# Design review of a minibinder against a DnaD N-terminal domain-containing protein

The target, a DnaD N-terminal domain-containing protein from Gammaproteobacteria: MTQDASASSSGEQKAAPKKTDAFTQKWGKSTKSAGWTAIPNILIYRQKSLGLSPLDLNILLHLMTYWWQDEQKPYPSKATLAQAIGVTSGTIQKRIRGMEAAGFIKRIERRRESNRSDTNEYDLSPLRDLLLPHAEEELRERRKKHAERQKRKTTVTKPSSE

The starting binder, 74 residues long: MSEELREKLERELEELAPEAVKVARELGQDEEQSALNYFRMRAGTLLIDEGLSEKEAMEMIEEEWERLAPKYFN

Predicted complex (target, then binder):
């Protein structure tokens, strides 16, 4: 369970306890070592405008912990997701199928000819594609706000009465 | 599928559009695109509950959006 080193480190020796990264400072070593998944803030910021329910977002967060790693781990069963989230597996199935129908995720059919009952894999690239214009707009808004602050700062520092 | 389902989808669009537009305005986003995202999710859930496959639902959603959107946008 040492996969989180890729997010914070350069691969150097982690023998220097005084160089604690921000994640470790906030969450502690054990939590970091247990694993973590990067979540784009834009998904969180725009969940309402994307039409995602809280349950949909929760399911997507779980799927992201597997999708992030590319085939490194089998995806959880719907029963496993249901247990983790605290709803029925039928509820999980309905939401996942709804998100598939809506074009937010895509089911991977690698094993359709052999045994397709054990695990489903999901491609979240449709969600990534849906997020892209939101991220670009957010960056434009940040640049616009930064430029406006620089203009106001310059205006205030110039003596208007002078 | 049935005309009843098409009527349900139109009601969903009528109900969701004000909120989708409000959210898009708050975020500086395209109003029609926001409504499309809301429609896809609501219609997807409804059609799956009505027994359509994911592919059937995606197709019907696309067809109904093309038919309905001009009434509300552009």
């Amino acid at each position: 369970m040492t996969q989180d080193a890729s997010a914070s480190s350069s691969g150097e020796q982690k023998a220097a306890p005084k160089k604690t990264d921000a994640f470790t400072q906030k969450w502690g070593k054990s939590t970091k070592s247990a694993g973590w998944t990067a979540i784009p803030n834009i998904l969180i910021y725009r969940q309402k405008s994307l039409g995602l329910s809280p349950l949909d977002l929760n399911i997507l967060l779980h799927l992201m912990t597997y999708w992030w790693q590319d085939e490194q781990k089998p995806y959880p069963s719907k029963a496993t997701l249901a247990q983790a989230i605290g709803v029925t597996s039928g509820t999980i199935q309905k939401r996942i199928r709804g998100m598939e129908a809506a074009g937010f995720i895509k089911r991977i059919e690698r094993r359709r000819e052999s045994n397709r009952s054990d695990t489903n894999e999901y491609d979240l690239s449709p969600l990534r594609d849906l997020l892209l214009p939101h991220a670009e707009e957010e960056l434009r808004e940040r640049r616009k706000k930064h430029a406006e602050r620089q203009k106001r700062k310059t205006t205030v520092t110039k003596p208007s009465s002078e | 599928m049935s005309e009843e389902l098409r009527e349900k989808l139109e009601r969903e669009l009528e109900e969701l559009a004000p909120e989708a537009v409000k959210v898009a305005r708050e975020l500086g986003q395209d109003e029609e695109q926001s409504a499309l995202n809301y429609f896809r999710m609501r219609a997807g859930t409804l059609l799956i509950d009505e027994g359509l496959s994911e592919k059937e639902a995606m197709e019907m959603i696309e067809e109904e959006w093309e038919r309905l959107a001009p009434k509300y946008f552009n």

The site spanned two largely helical stretches of the target, R46 to G51 and R95 to F104. Binder helix 1 met the first, helix 3 met the second, and helix 2 reached across both. All structures and binding effects described here were computed, and none was measured.

Each design was made from the incumbent, the best design up to that point, and compared with it. Target residues are always identified as such, and all others belong to the binder.

## Contacts with target R97 and K48

I48K, in helix 2, was predicted to diminish binding. The isoleucine had rested against target R97 and A101, and the lysine variant could not be placed reliably on the target. A positive charge probably suited this spot poorly, since it replaced a nonpolar contact next to an arginine. The starting design remained the incumbent.

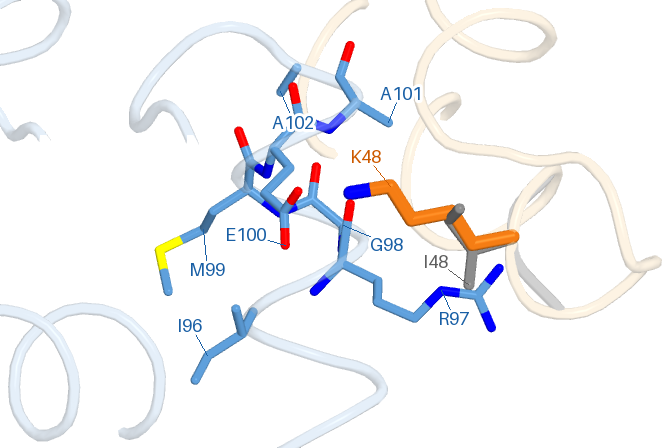
I48K overlaid on the earlier pose, with the old side chain in gray, the new one in orange, and target residues including R97 and A101 in blue. Dashes in these pictures mark polar contacts in a single prediction; the text counts only contacts that most of the models share.

Predicted binding was also reduced by E19Q, in helix 1. The glutamate had formed a salt bridge with target K48, and the variant had no dependable bound arrangement. Glutamine is about the same size but neutral, which suggests that the charge mattered in the starting design.

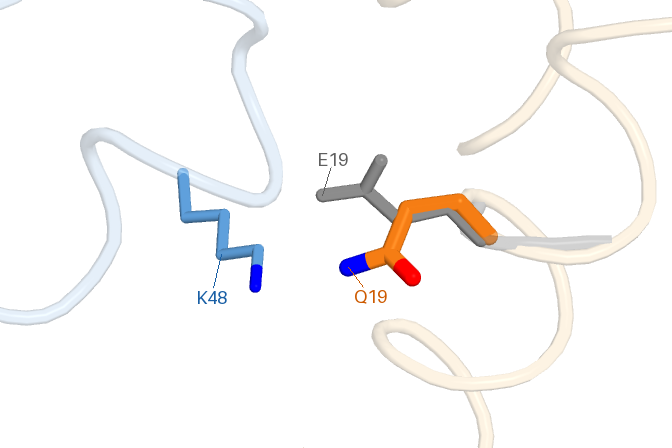
E19Q beside target K48, with the variant overlaid on the earlier pose.

## Helix 2 along target K48 to G51

Y38S left predicted binding essentially unchanged. The tyrosine had hydrogen-bonded to the backbone of target K48 and lain against target S49 and G51, whereas serine only grazed target G51. The large side chain apparently contributed less than its contacts implied. The incumbent kept Y38.

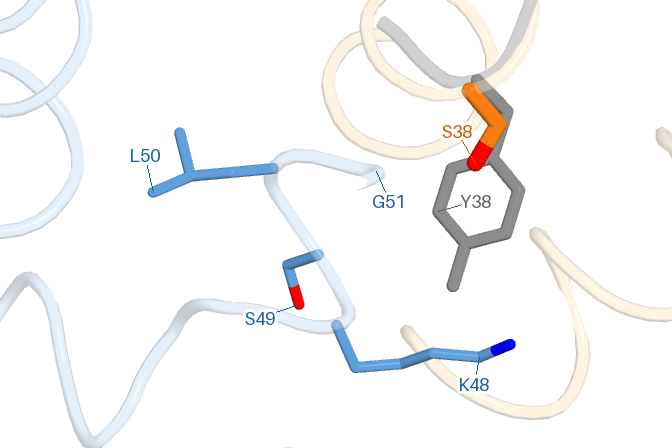
Y38S alongside target K48, S49, L50 and G51.

S34N was predicted to boost binding greatly, and this design became the incumbent. Serine had only brushed target S49, while the longer asparagine formed a hydrogen bond with target H134. An amide can both donate and accept hydrogen bonds, making it a good partner for histidine.

Elsewhere, E26 gained a salt bridge with target K48, L27 settled against target R46, and M41 reached target L50. In exchange, N37 lost its packing with target L50, Y38 left target S49, and T45 lost its hydrogen bond to target R95. The benefit may therefore have come from both the new bond and a wider adjustment of the interface.

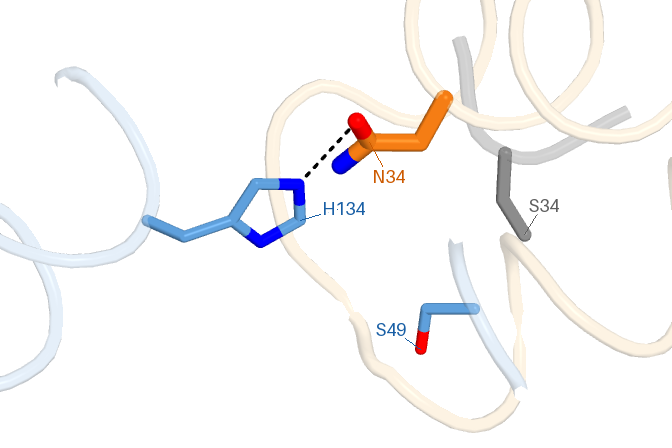
S34N with target S49 and H134.

With R42V, predicted binding was reduced. Both side chains lay against target G51, but Y38 lost its contact with target K48. That loss is a weak explanation, given the tolerance of Y38S. Valine branches at its beta carbon and may simply have suited the helix less well than arginine.

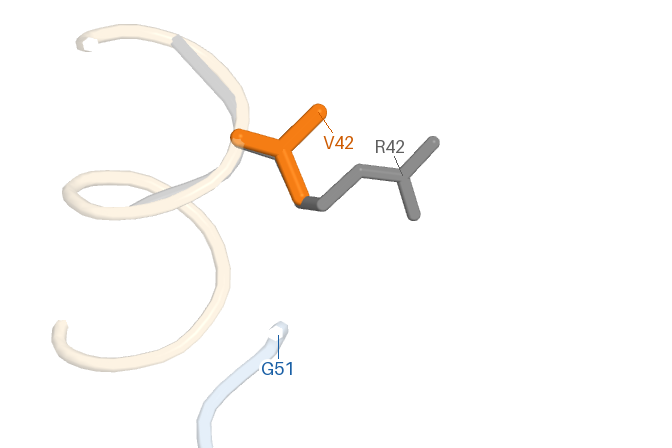
R42V next to target G51.

## The flanking helices and the central face

The pair L27E and A57G was predicted to diminish binding. In helix 1, leucine's packing against target R46 gave way to a salt bridge with it, along with a hydrogen bond and packing at target S49. Position 57, in helix 3, skimmed target A101 either way. Other contacts appeared, including a hydrogen bond from R40 to the backbone of target A102, while Q29 left target E137.

The added contacts did not account for the decline. Removing water from a glutamate or loosening a helix with glycine could each have carried a cost, but the mutations were not separated.

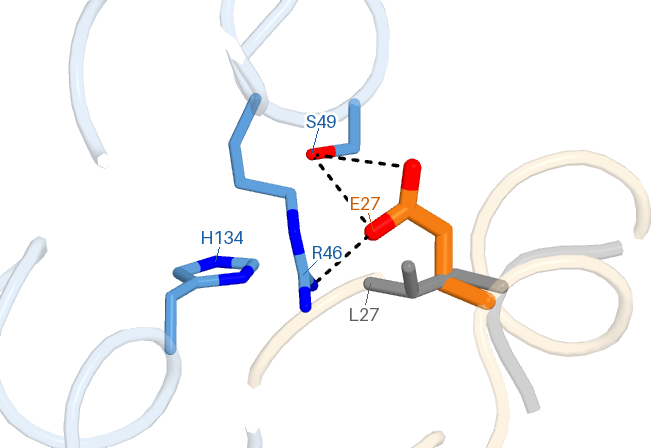
L27E near target R46, S49 and H134.

Together, Y38Q and I48Q sharply reduced predicted binding. Y38 had leaned on target K48 and G51, and I48 on target K94, R97 and G98. The variant's position on the target was uncertain. The earlier single mutations made the loss of nonpolar I48 the likelier cause, although this pair could not establish that.

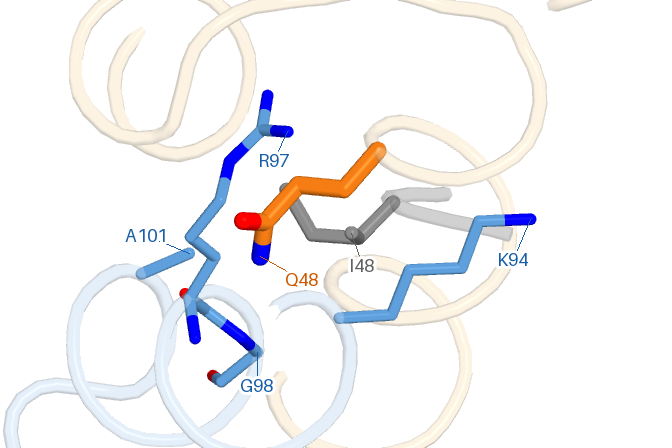
I48Q overlaid on the earlier pose, with target K94, R97, G98 and A101.

R40W, in helix 2, was predicted to diminish binding severely. Arginine had lain against target A102, and no trustworthy pose emerged with tryptophan. The rigid indole may have fitted poorly where a flexible chain had sat, or the arginine's charge may have been needed.

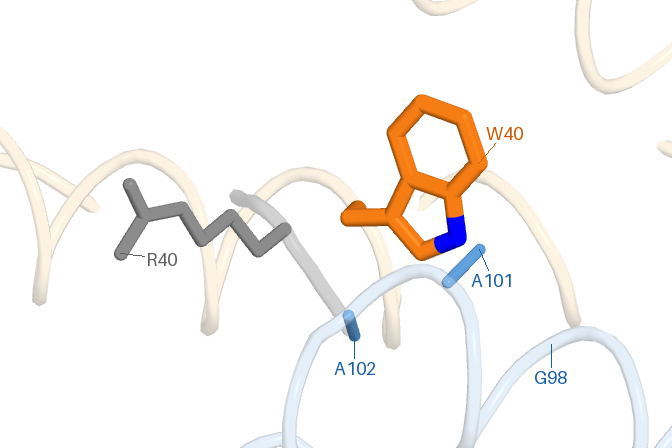
R40W near target G98, A101 and A102.

Predicted binding fell steeply when Y38H was combined with E54M. Histidine stayed against target G51 and hydrogen-bonded to the backbone of target K48. In helix 3, methionine gave up the glutamate's salt bridges with target R97 and R107 and rested against target R97, E100 and A101.

Meanwhile, N34 lost its bond to target H134, L27 left target R46, and E19 replaced E26 as the salt-bridge partner of target K48. Q29 and N34 now met target S49. Undoing much of the arrangement that came with S34N was a plausible cause, though neither mutation could be singled out.

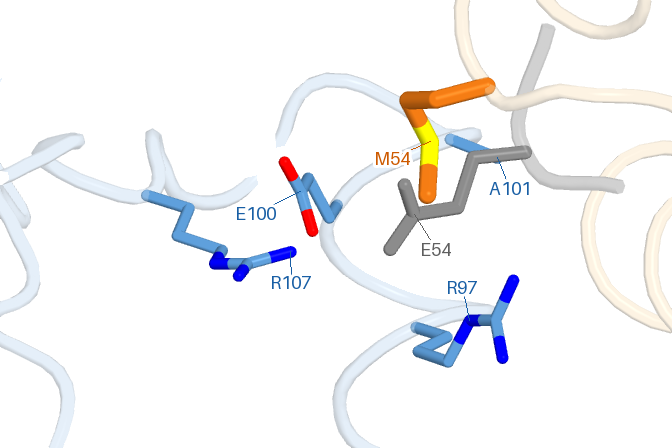
E54M with target R97, E100, A101 and R107.

The design carrying N37A and E54Y also had greatly reduced predicted binding. N37 had made only glancing contact with target L50, F104 and L130, while E54 had paired with target R97 and R107. The variant could not be positioned with confidence, so it remained unclear whether the lost amide, the lost charge or the bulky tyrosine was responsible.

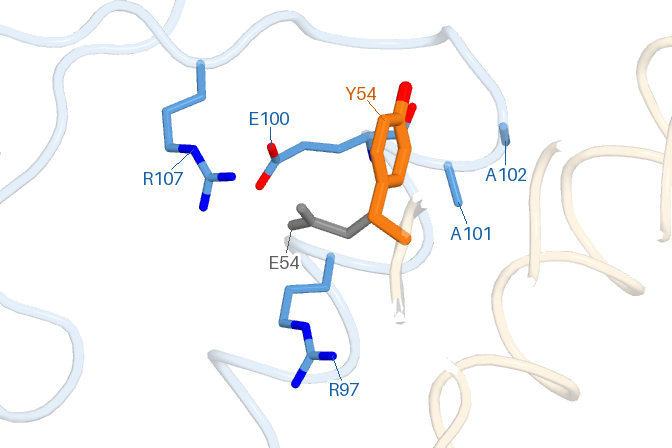
E54Y overlaid on the earlier pose, near target residues including R97, E100 and R107.

M41V was predicted to diminish binding greatly. From the middle of helix 2, methionine had touched target L50, G51, L52, M99 and F104, joining both stretches of the site. Valine yielded no reliable complex. It was probably too short to reach into this hydrophobic patch as the long, flexible methionine had.

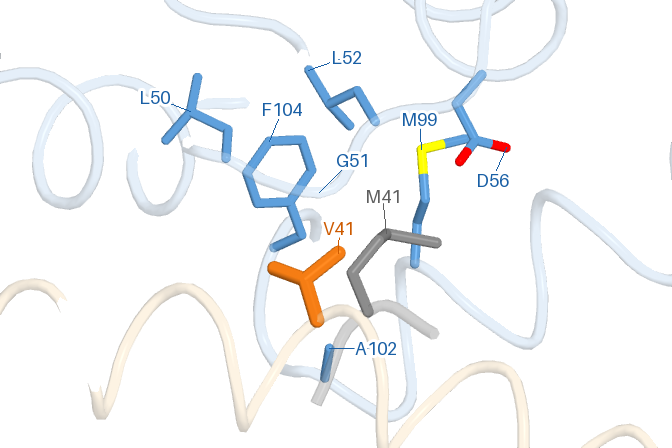
M41V among target residues including L50, G51, L52, M99 and F104.

A large reduction in predicted binding followed R40L. As with tryptophan, replacing the arginine beside target A102 left the pose uncertain. Leucine is much smaller than tryptophan and favors helices, so bulk alone was unlikely to explain both results. The charged, hydrogen-bonding tip of arginine seemed to matter, although its modest contact did not reveal why.

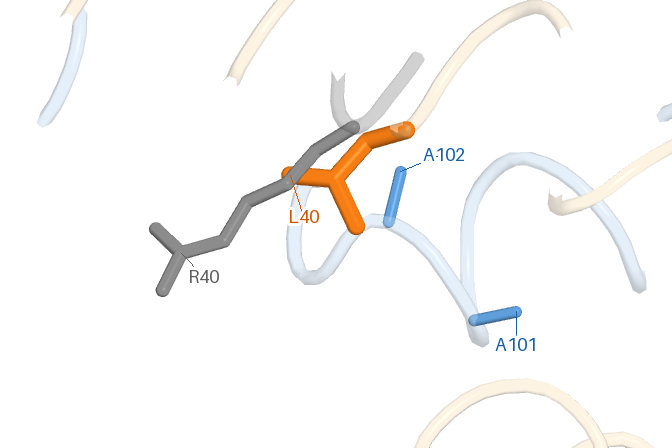
R40L overlaid on the earlier pose, beside target A101 and A102.

## The edge near target H134 and R46

N34T with L52Q strongly reduced predicted binding. N34 had hydrogen-bonded to target H134, and the binder's loop residue L52 had made a backbone hydrogen bond with target R97. Neither replacement held a consistent contact. The binder shifted, bringing M41 onto target A102 while separating E26 and Y38 from target K48 and L27 from target R46. Threonine, like the original serine, may have been too short to reach the histidine, but L52Q could also have contributed.

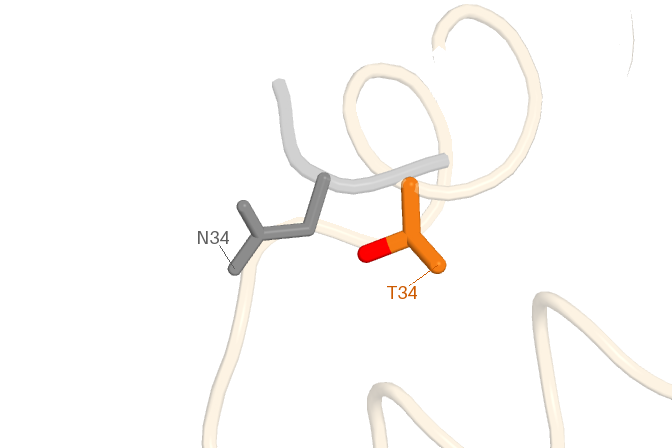
N34T with the old binder overlaid on the new pose and no target residue near enough to draw.

L27V was predicted to diminish binding by a wide margin. Leucine had rested against target R46, whereas valine touched target H134. V23 picked up target S49, but Q29 lost target E137 and Y38 lost target K48. Nonpolar character alone appeared insufficient here, and leucine's reach or its preference for helices may have counted. The S34N design was still the incumbent.

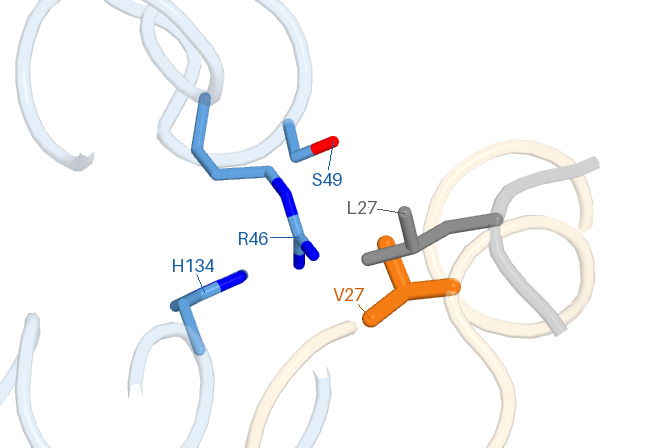
L27V with target R46, S49 and H134.

## Helix 3 along target R97 to A101

Predicted binding was improved by E54V together with M58A, and both joined S34N in the new incumbent. E54 had formed salt bridges with target R97 and R107, but it had also sat near the negative charge of target E100. Valine nestled against target R97, E100 and A101, and position 58 kept its contact with target A101 despite shrinking. Packing was lost between Y38 and target K48 and between T45 and target R95.

Trading charge repulsion for compact nonpolar contact may have outweighed the lost salt bridges. Neither mutation was tested alone, however, and M54 had reached the same target residues in a design that fared much worse.

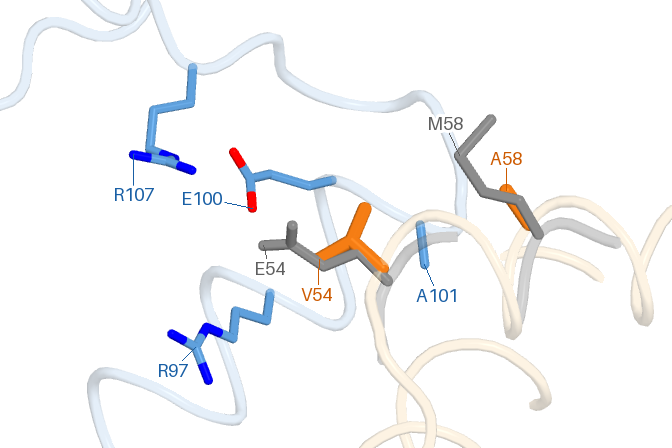
E54V and M58A with target R97, E100, A101 and R107.

## Helix 2 from target G51 to R95

Y38F made no appreciable difference to predicted binding and was not carried forward. Either ring lay against target G51, and T45 regained its contact with target R95. The tyrosine hydroxyl seemed dispensable.

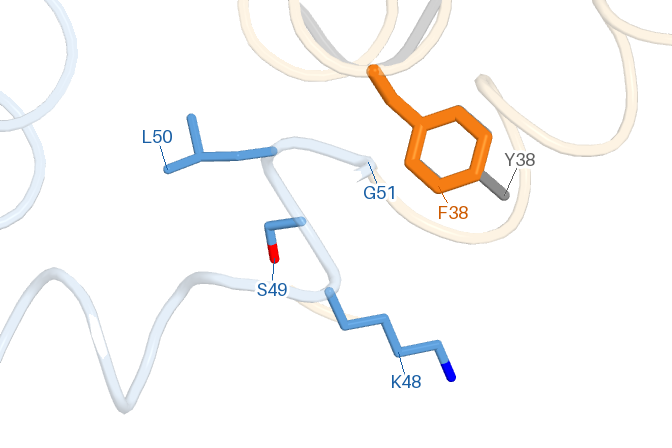
Y38F alongside target K48, S49, L50 and G51.

At the same position, Y38K was predicted to diminish binding greatly. Lysine exchanged the packing at target G51 for a hydrogen bond to the backbone of target K48. T45 gained a hydrogen bond with target R95 and D49 a salt bridge with target K94, but V23 and E26 lost target K48, and N34 lost its bond to target H134. Since serine and phenylalanine had been tolerated, a positive charge near target K48 was the likely disturbance.

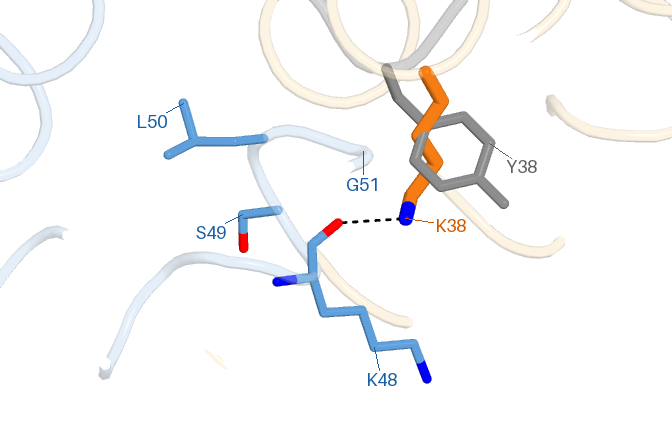
Y38K alongside target K48, S49, L50 and G51.

Combining G44R with D49N left predicted binding far lower. G44 had lightly touched target G98 and A101, and D49 had formed a salt bridge with target R95. No convincing placement was found for the variant. Arginine may have crowded a close approach between helices, and asparagine removed a complementary charge, so either could have been responsible.

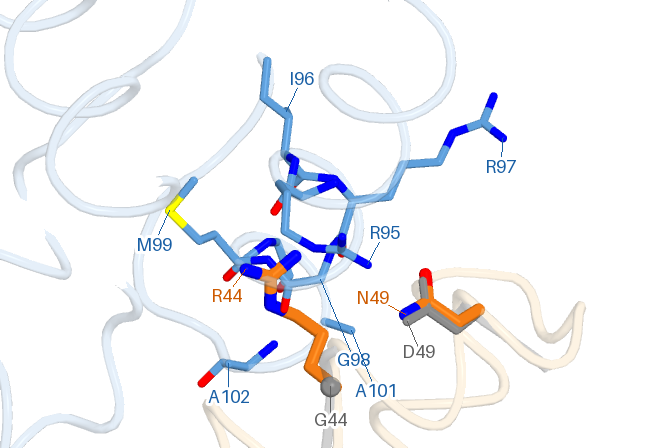
G44R and D49N overlaid on the earlier pose, with target R95 through A102.

## The interface as a whole

The best design overall carried S34N, E54V and M58A, and its predicted binding was greatly improved over the start.

Its sequence: MSEELREKLERELEELAPEAVKVARELGQDEEQNALNYFRMRAGTLLIDEGLSVKEAAEMIEEEWERLAPKYFN

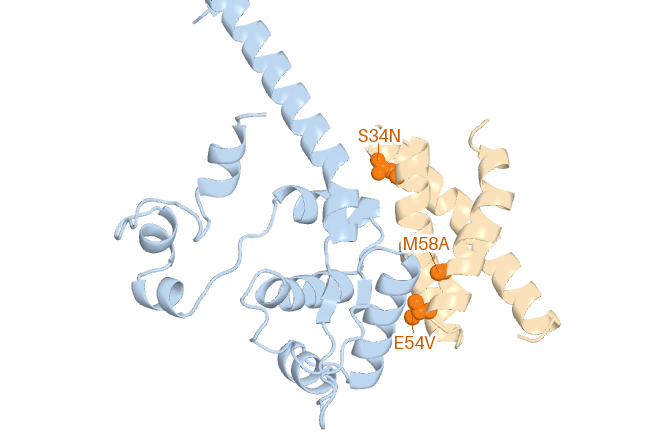
The final complex, with the target in pale blue, the binder in pale orange, and the side chains changed by S34N, E54V and M58A as orange spheres.

This confidently modelled interface centered on helix 2. The predictions favored a long, flexible, nonpolar M41 against the patch formed by target L50 to L52, M99 and F104, with nonpolar I48 beside target R97. They also favored asparagine at 34, within reach of target H134, and arginine at 40, beside target A102.

On the flanks, they favored leucine at 27 against target R46 and an acidic partner for target K48, first E19 and later E26. Compact nonpolar residues at 54 and 58 suited the surface around target E100 and A101, though only the pair was tested. Support for keeping a small G44 and an acidic D49 likewise came from a combined design. Position 38 accepted serine, phenylalanine or tyrosine.

The predictions argued against lysine at 38 or 48, near the target's own positive charges, against valine at 27, 41 or 42, and against hydrophobic replacements for R40. Extra polar contacts did not reliably help, and designs that lost the bond between N34 and target H134, along with neighboring helix 1 contacts, had much weaker predicted binding.